Mutating an antibody Fv against an SMI1/KNR4 family protein

Our target was an SMI1/KNR4 family protein from Bacilli: MNNIDSIMSKYNKQQVSKIKDFLLSEIDSDNIEETIDFVKSNNQEKMGKFQDILYDGGIYSGLFIEGNQYLISSSNRKVLIIDAVSEENGLDKELTRIECSLEDFTFLLRNIKDVLRYEEF

Our starting binder was this antibody Fv: VH: QVQLVQSGAEVKKPGASVKVSCKAFGYNFEYHLIHWVRQAPGQGLEWVGWIHPRYGITNYAQKFQGRVTMTRDTSISTAYMELSRLRSDDTAVYYCARINGFFRRLDIWGQGTMVTVSS VL: DIQMTQSPSSVSASVGDRVTIACRASESINSRLNWYQQRPGKAPQLLIYAASKLQSGVPSRFSGSGSGTDFTLTINSLQPEDFATYYCQQNFSRSPTFGGGTKLEIK

Structure prediction before any mutation:
């Protein structure tokens, strides 16, 4: 059984803050299940590294979907969340990218209120 | 209710500039890109560019590079598009529209602003 | 920029007809294609996103299909309110582009 504490404890303070910003920026009640279905439909085996979403000359390459600020890629039952706007402004990839399982991604989107209220220890 | 309300019609001479405003109501303005799309009389839709209201980052169609400037004032939830060195073929209705999420749906559109450029 | 080519540029049809509108991208855009309807004098309205998904409130007589470069909007059993101009739009790149439009007129 997954609960908010067991999932969010996998992430440090900066990552939790980024997850919250991602949810606020991209997800509302009208697009939760549609986003999950899209990610599940595109969660295929990738050649090369899962994190080969490149930023070069203002262009991201690789297989992803893109929203207001964030883009996501999914493969091998994992989801990579990328803060594209922050990367464009020169932030290090270690600060702009979060990897989670497809199961955790689904839980986060279906439990936004609990995630937003989560307090770090 | 979620809506975008644009400034009124403008009549300009060639060589002038125009600044169109787009005020957002009913949602968090900072979290959604604002796109600008124009439509000349009897013609199709043409993308002009977008602005990210939170960061002020912009992306312009190549055709408008050097002539368009998009800005915003987050304190009044308003986006702006300024087009300079106007020509008669800039005569069009200018729409603002917001992006909604990962599917990049332009789900809410302003009513449009007619800009007429004539000598 | 990714170029979007719509065909036909106009079509005449009667209430109750089935109409198919095509849209072709100059390069693969996967399923990142939206369809918009514009009635005379009005702003565009979203019909379909992600090539085939209906926007909330859009009648089921509208459907979209395709992936890669070739896409289709189909309207089954046309109604009087469906006489409008239809635009496809790629959102694969950060610089979206629209097709030239297809005007659907009453025969």
């Amino acid at each position: 059984m997954n609960n908010i504490d067991s999932i969010m404890s996998k992430y440090n303070k900066q990552q939790v803050s980024k997850i919250k910003d991602f949810l606020l920026s991209e997800i509302d009640s009208d697009n939760i299940e549609e986003t999950i279905d899209f990610v599940k439909s595109n969660n295929q085996e990738k050649m090369g590294k899962f994190q080969d979403i490149l930023y070069d000359g203002g262009i991201y390459s690789g297989l992803f979907i893109e929203g207001n600020q964030y883009l996501i890629s999914s493969s091998n039952r994992k989801v990579l969340i990328i803060d594209a706007v922050s990367e464009e402004n020169g932030l290090d990839k270690e600060l702009t990218r979060i990897e989670c399982s497809l199961e955790d991604f689904t839980f986060l989107l279906r439990n936004i209120k609990d995630v937003l209220r989560y307090e770090e220890f | 209710q979620v809506q975008l309300v644009q400034s009124g019609a403008e009549v300009k001479k060639p060589g002038a500039s125009v600044k169109v405003s787009c005020k957002a109501f009913g949602y968090n303005f900072e979290y959604h890109l604002i796109h600008w799309v124009r439509q000349a009389p009897g013609q199709g839709l043409e993308w002009v560019g977008w602005i990210h209201p939170r960061y002020g980052i912009t992306n312009y169609a190549q055709k408008f590079q050097g002539r368009v400037t998009m800005t915003r004032d987050t304190s009044i939830s308003t986006a702006y598009m300024e087009l300079s060195r106007l020509r008669s073929d800039d005569t069009a209705v200018y729409y603002c529209a917001r992006i909604n999420g990962f599917f990049r749906r332009l789900d809410i559109w302003g009513q449009g602003t007619m800009v007429t450029v004539s000598s | 920029d990714i170029q979007m080519t719509q065909s036909p540029s106009s079509v005449s049809a009667s209430v109750g007809d089935r109409v198919t509108i095509a849209c072709r991208a100059s390069e693969s855009i996967n399923s990142r294609l939206n369809w918009y309807q514009q009635r005379p004098g009005k702003a565009p309205q979203l019909l379909i996103y992600a090539a085939s998904k209906l926007q909330s409130g859009v009648p089921s007589r509208f459907s979209g299909s395709g992936s890669g470069t070739d896409f289709t909007l189909t309207i089954n059993s046309l109604q009087p309110e469906d006489f409008a101009t239809y635009y496809c739009q790629q959102n694969f790149s950060r610089s979206p582009t629209f097709g030239g439009g297809t005007k659907l007129e009453i025969k």

The site was rich in acidic residues, among them D21, D28, E34 and E66, but also offered a hydrophobic patch that included F22, I27, I65 and I72. Target residues appear without a prefix, while H: and L: mark the antibody's heavy and light chains, each numbered sequentially. All the complexes were modelled, so both the structures and the outcomes were predictions rather than measurements. Each step was made from, and compared with, the current lead, meaning the best design up to that point.

1. We began in CDR-H3 with H:G101V, and the modelled interface deteriorated sharply. The glycine had lain lightly against E26, N31 and the stretch from E66 to N68; with valine, the antibody could not be placed reliably. Glycine has no side chain and allows unusual backbone angles, so a branched residue may have crowded the site or distorted the loop.

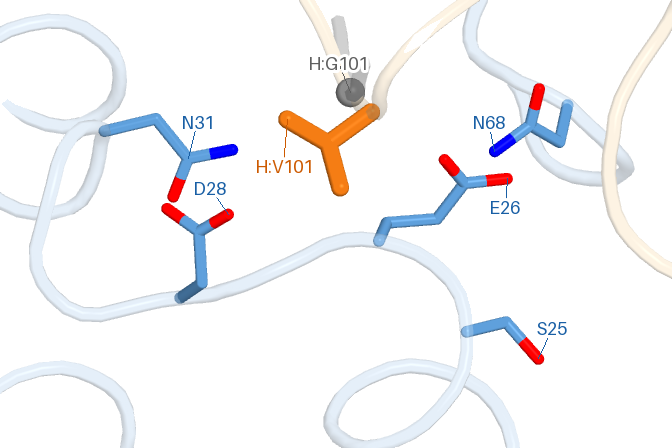
H:G101V near target E26, N31 and N68, with the old residue in gray, the new one in orange and the target's residues in blue. Dashes in these pictures mark polar contacts in a single prediction; the text counts only contacts that most of the models share.

2. L:R94N, in CDR-L3, was predicted to be tolerated, with no real gain or loss. Arginine had formed salt bridges with E66 and E88, whereas asparagine only brushed E66. Those charge pairs apparently added little here, perhaps because water competed for them. The starting design remained the current lead.

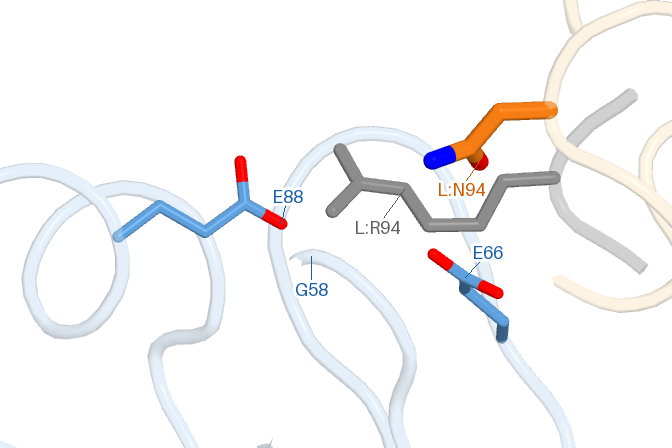
L:R94N with target G58, E66 and E88.

3. Back in CDR-H3, H:F103R underperformed in silico. Phenylalanine had rested against E34, T35 and F38, and the mutant's binding position was uncertain. Although arginine could in principle pair with E34, this surface seemed to prefer a nonpolar ring.

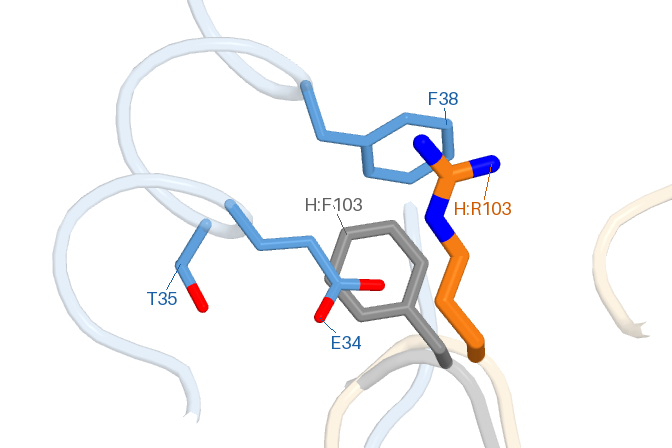
H:F103R beside target E34, T35 and F38.

4. Next door, H:F102K made the antibody far less likely to bind, by the model. The ring had nestled among F22, I27, I65, Y70, L71 and I72. Lysine yielded no dependable complex, plausibly because burying a charge among such residues is costly.

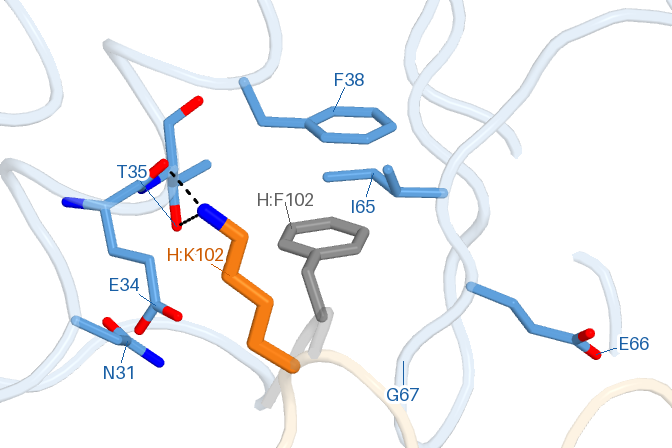
H:F102K with target T35, F38, I65 and E66.

5. The CDR-H3 pair H:G101Y+H:F102I was predicted to be severely damaging. The glycine's close approach and the ring's extensive packing gave way to an unresolved binding mode. Isoleucine kept H:102 hydrophobic, and step 1 suggested that tyrosine at H:101 could have done the harm alone, but the effects were not separated.

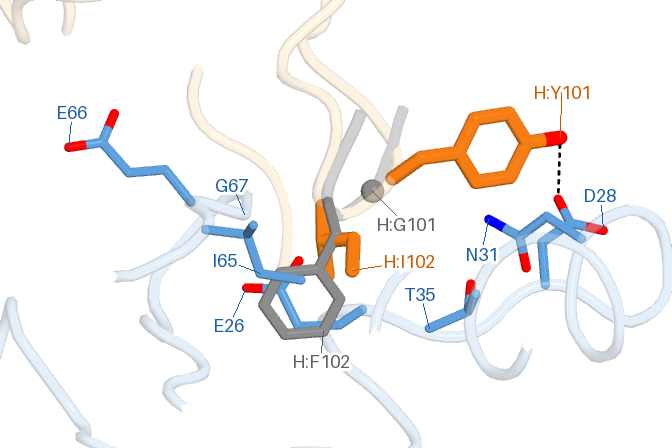
H:G101Y+H:F102I near target E26, N31, I65 and G67.

6. With H:R104L+L:R32L, in CDR-H3 and CDR-L1, the modelled interface improved. H:R104 had made a salt bridge with E66, and L:R32 a hydrogen bond to its backbone. The leucines made only glancing contacts, H:L104 with E66 and G67, and L:L32 with F64 and I65. The contacts did not explain the gain, though leucine sheds water more cheaply than arginine. Both mutations entered the current lead, their individual shares unknown.

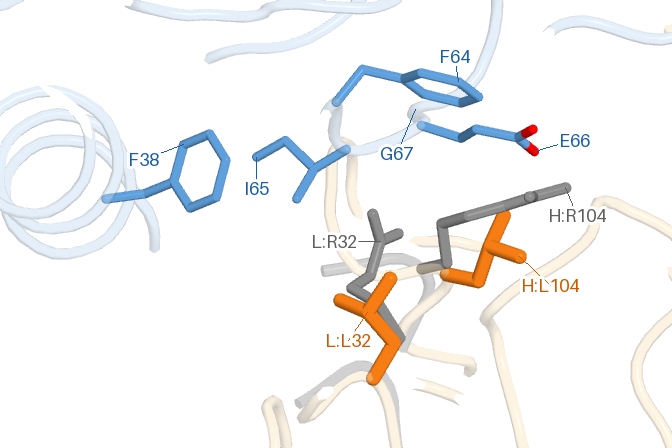
H:R104L+L:R32L alongside target F64, I65, E66 and G67.

7. H:H52F, in CDR-H2, outperformed the current lead in silico and was kept. Histidine had merely skimmed N68, Q69 and V85, while phenylalanine packed against Q69 and V85. The larger, less polar ring probably fitted this surface better. Elsewhere, H:R54 gained a hydrogen bond to Q69, H:F102 packed against Y70, and H:L104 settled onto E66.

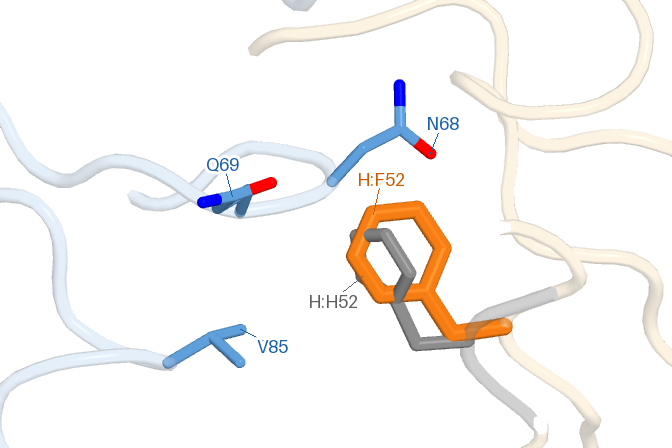
H:H52F beside target N68, Q69 and V85.

8. We returned to CDR-L3 with L:R94W, which was predicted to be damaging. Tryptophan still lay against E66 but could not keep the salt bridge. The hydrogen bond from H:N100 to D28 also went, as did the contact of H:F102 with Y70. Since asparagine had been tolerated, albeit in an earlier design, bulk seemed a likelier cause than lost charge.

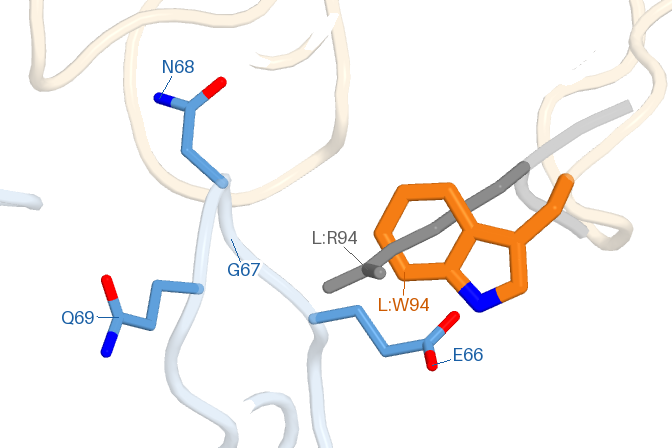
L:R94W with target E66, G67, N68 and Q69.

9. The framework mutation L:Y49H made binding more likely, by the model, and joined the current lead. Tyrosine had packed against E34 and hydrogen-bonded to it; in this complex, histidine kept just the packing. Meanwhile, H:F102 gained a backbone-to-backbone hydrogen bond with E26, so the smaller ring may have let CDR-H3 seat more closely.

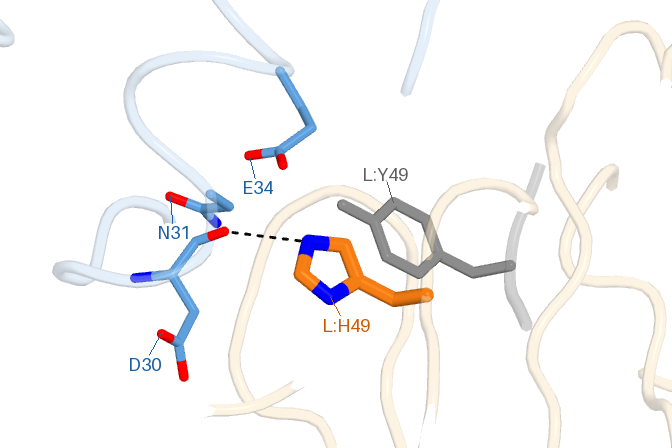
L:Y49H near target D30, N31 and E34.

10. H:L33W+H:N100L, spanning CDR-H1 and CDR-H3, caused the modelled interface to deteriorate. Tryptophan preserved the contacts with N68 and added a hydrogen bond to its backbone, but leucine gave up the asparagine's bond to D28. The backbone bond between H:F102 and E26 vanished too, along with packing between H:F103 and T35. Either mutation could have unsettled CDR-H3.

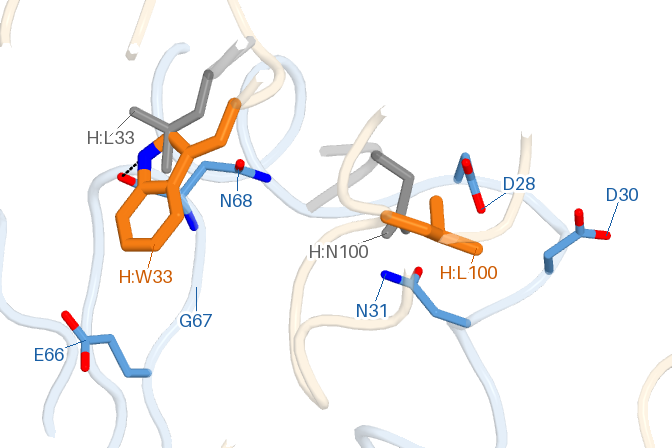
H:L33W+H:N100L with target D28, D30 and N68.

11. In CDR-H1, H:H32K underperformed in silico. Histidine had only grazed N68, and lysine formed a new salt bridge with D28. However, H:I99 lost its packing against N68, and H:F102 lost both its backbone bond to E26 and its contact with T35. The charge pair apparently did not repay the disturbance to CDR-H3.

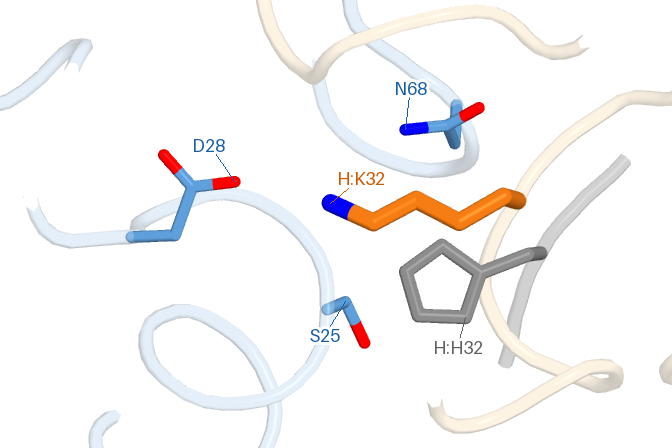
H:H32K near target S25, D28 and N68.

12. H:Y31R+H:F102L, in CDR-H1 and CDR-H3, was predicted to be advantageous and became the current lead. Arginine retained the tyrosine's packing against L24 and S25 while adding a salt bridge to D21. Leucine no longer reached G67, Y70 or L71, but it occupied the hydrophobic patch, and its backbone gained hydrogen bonds to E26 and N31. Matching charge and a closer loop fit were both plausible contributors; neither mutation was tested alone.

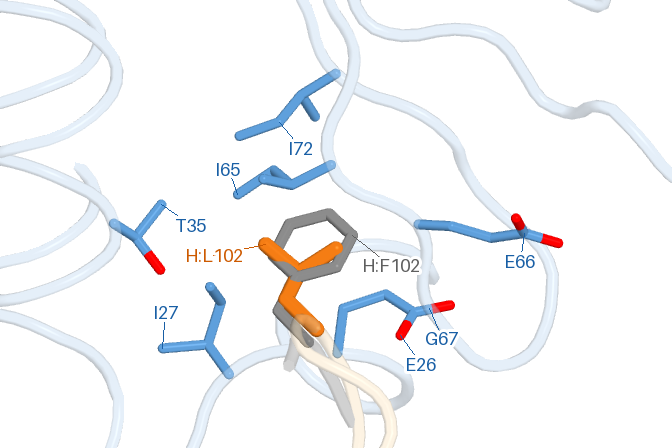
H:F102L among target E26, I27, T35, I65 and I72.

13. After H:R54Y, in CDR-H2, the antibody was less likely to bind, by the model. Arginine had supplied a salt bridge to D21 and a hydrogen bond to Q69, whereas tyrosine found no lasting partner. H:R31 picked up a bond to Q69 but slipped off L24. A long, positive side chain seemed better suited to H:54.

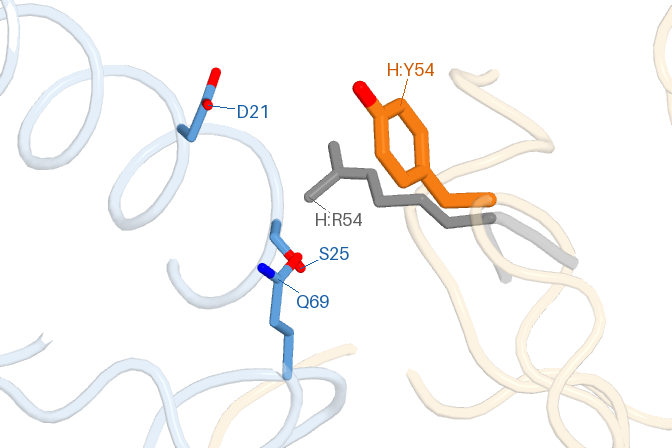
H:R54Y with target D21, S25 and Q69.

14. H:L102N, in CDR-H3, underperformed by a wide margin in silico. Leucine had packed among F22, I27, I65 and I72, and with asparagine no trustworthy arrangement emerged. The side chains are similar in size, so polarity was the likely problem, echoing the result with lysine.

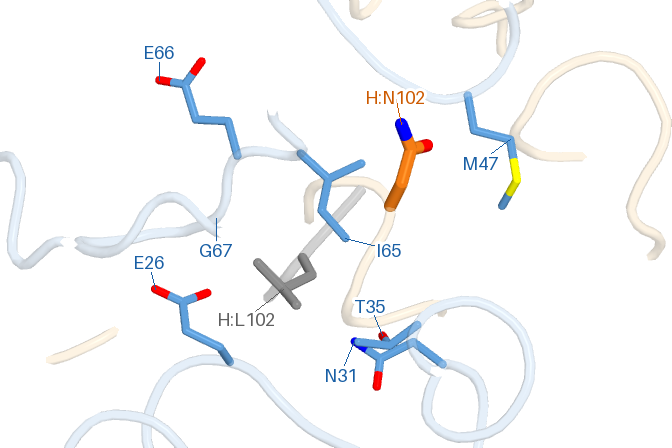
H:L102N, overlaid on the earlier design's pose, with target E26, N31, T35 and I65.

15. With H:R31E+H:R105K, in CDR-H1 and CDR-H3, the modelled interface deteriorated. Glutamate put a negative charge beside D21, where there had been a salt bridge, and lost the packing against L24. Lysine, though still positive, did not maintain the salt bridge from H:105 to D28. The backbone bond from H:L102 to N31 also disappeared. Repulsion and lost pairing could each have contributed.

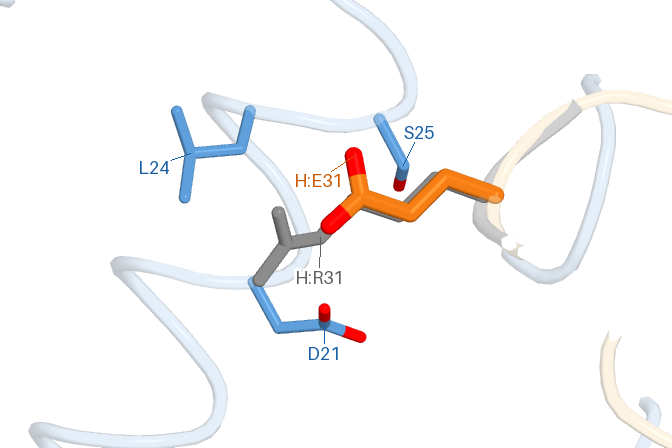
H:R31E beside target D21, L24 and S25.

The best design overall came from step 12 and was far more likely to bind than the start, by the model. It carried H:Y31R+H:H52F+H:F102L+H:R104L+L:R32L+L:Y49H, and its interface was predicted with confidence.

Its sequence was: VH: QVQLVQSGAEVKKPGASVKVSCKAFGYNFERHLIHWVRQAPGQGLEWVGWIFPRYGITNYAQKFQGRVTMTRDTSISTAYMELSRLRSDDTAVYYCARINGLFLRLDIWGQGTMVTVSS VL: DIQMTQSPSSVSASVGDRVTIACRASESINSLLNWYQQRPGKAPQLLIHAASKLQSGVPSRFSGSGSGTDFTLTINSLQPEDFATYYCQQNFSRSPTFGGGTKLEIK

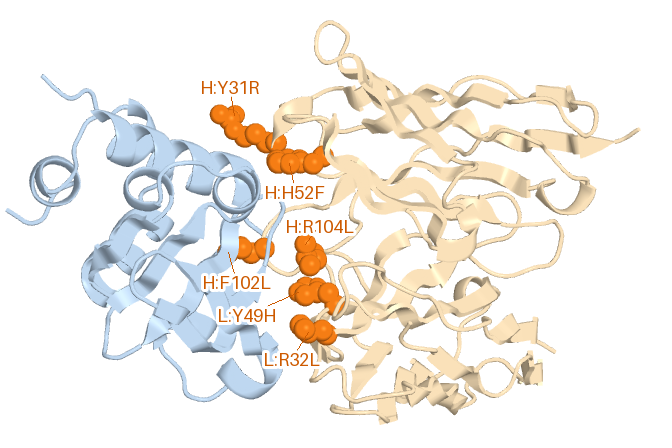
The whole final complex, with the target in pale blue, the binder in pale orange and side chains that differ from the start as orange spheres.

So what did this target want? Above all, the predictions favored a CDR-H3 with glycine at H:101, leucine or phenylalanine at H:102 in the hydrophobic patch, and phenylalanine at H:103 against E34 and T35. Around that core, they favored phenylalanine at H:52 against Q69 and V85, histidine at L:49 beside E34, and leucines at H:104 and L:32, taken as a pair. The preferred design met D21 with arginines at H:31 and H:54, and D28 with H:N100 and H:R105.

The predictions argued against bulk at H:101, tryptophan at L:94, polar or charged side chains at H:102, arginine at H:103 and, probably, an acid facing D21. Acidic as the site was, added positive charge was no guarantee of improvement: the model appeared to favor a new salt bridge only when CDR-H3 stayed well seated.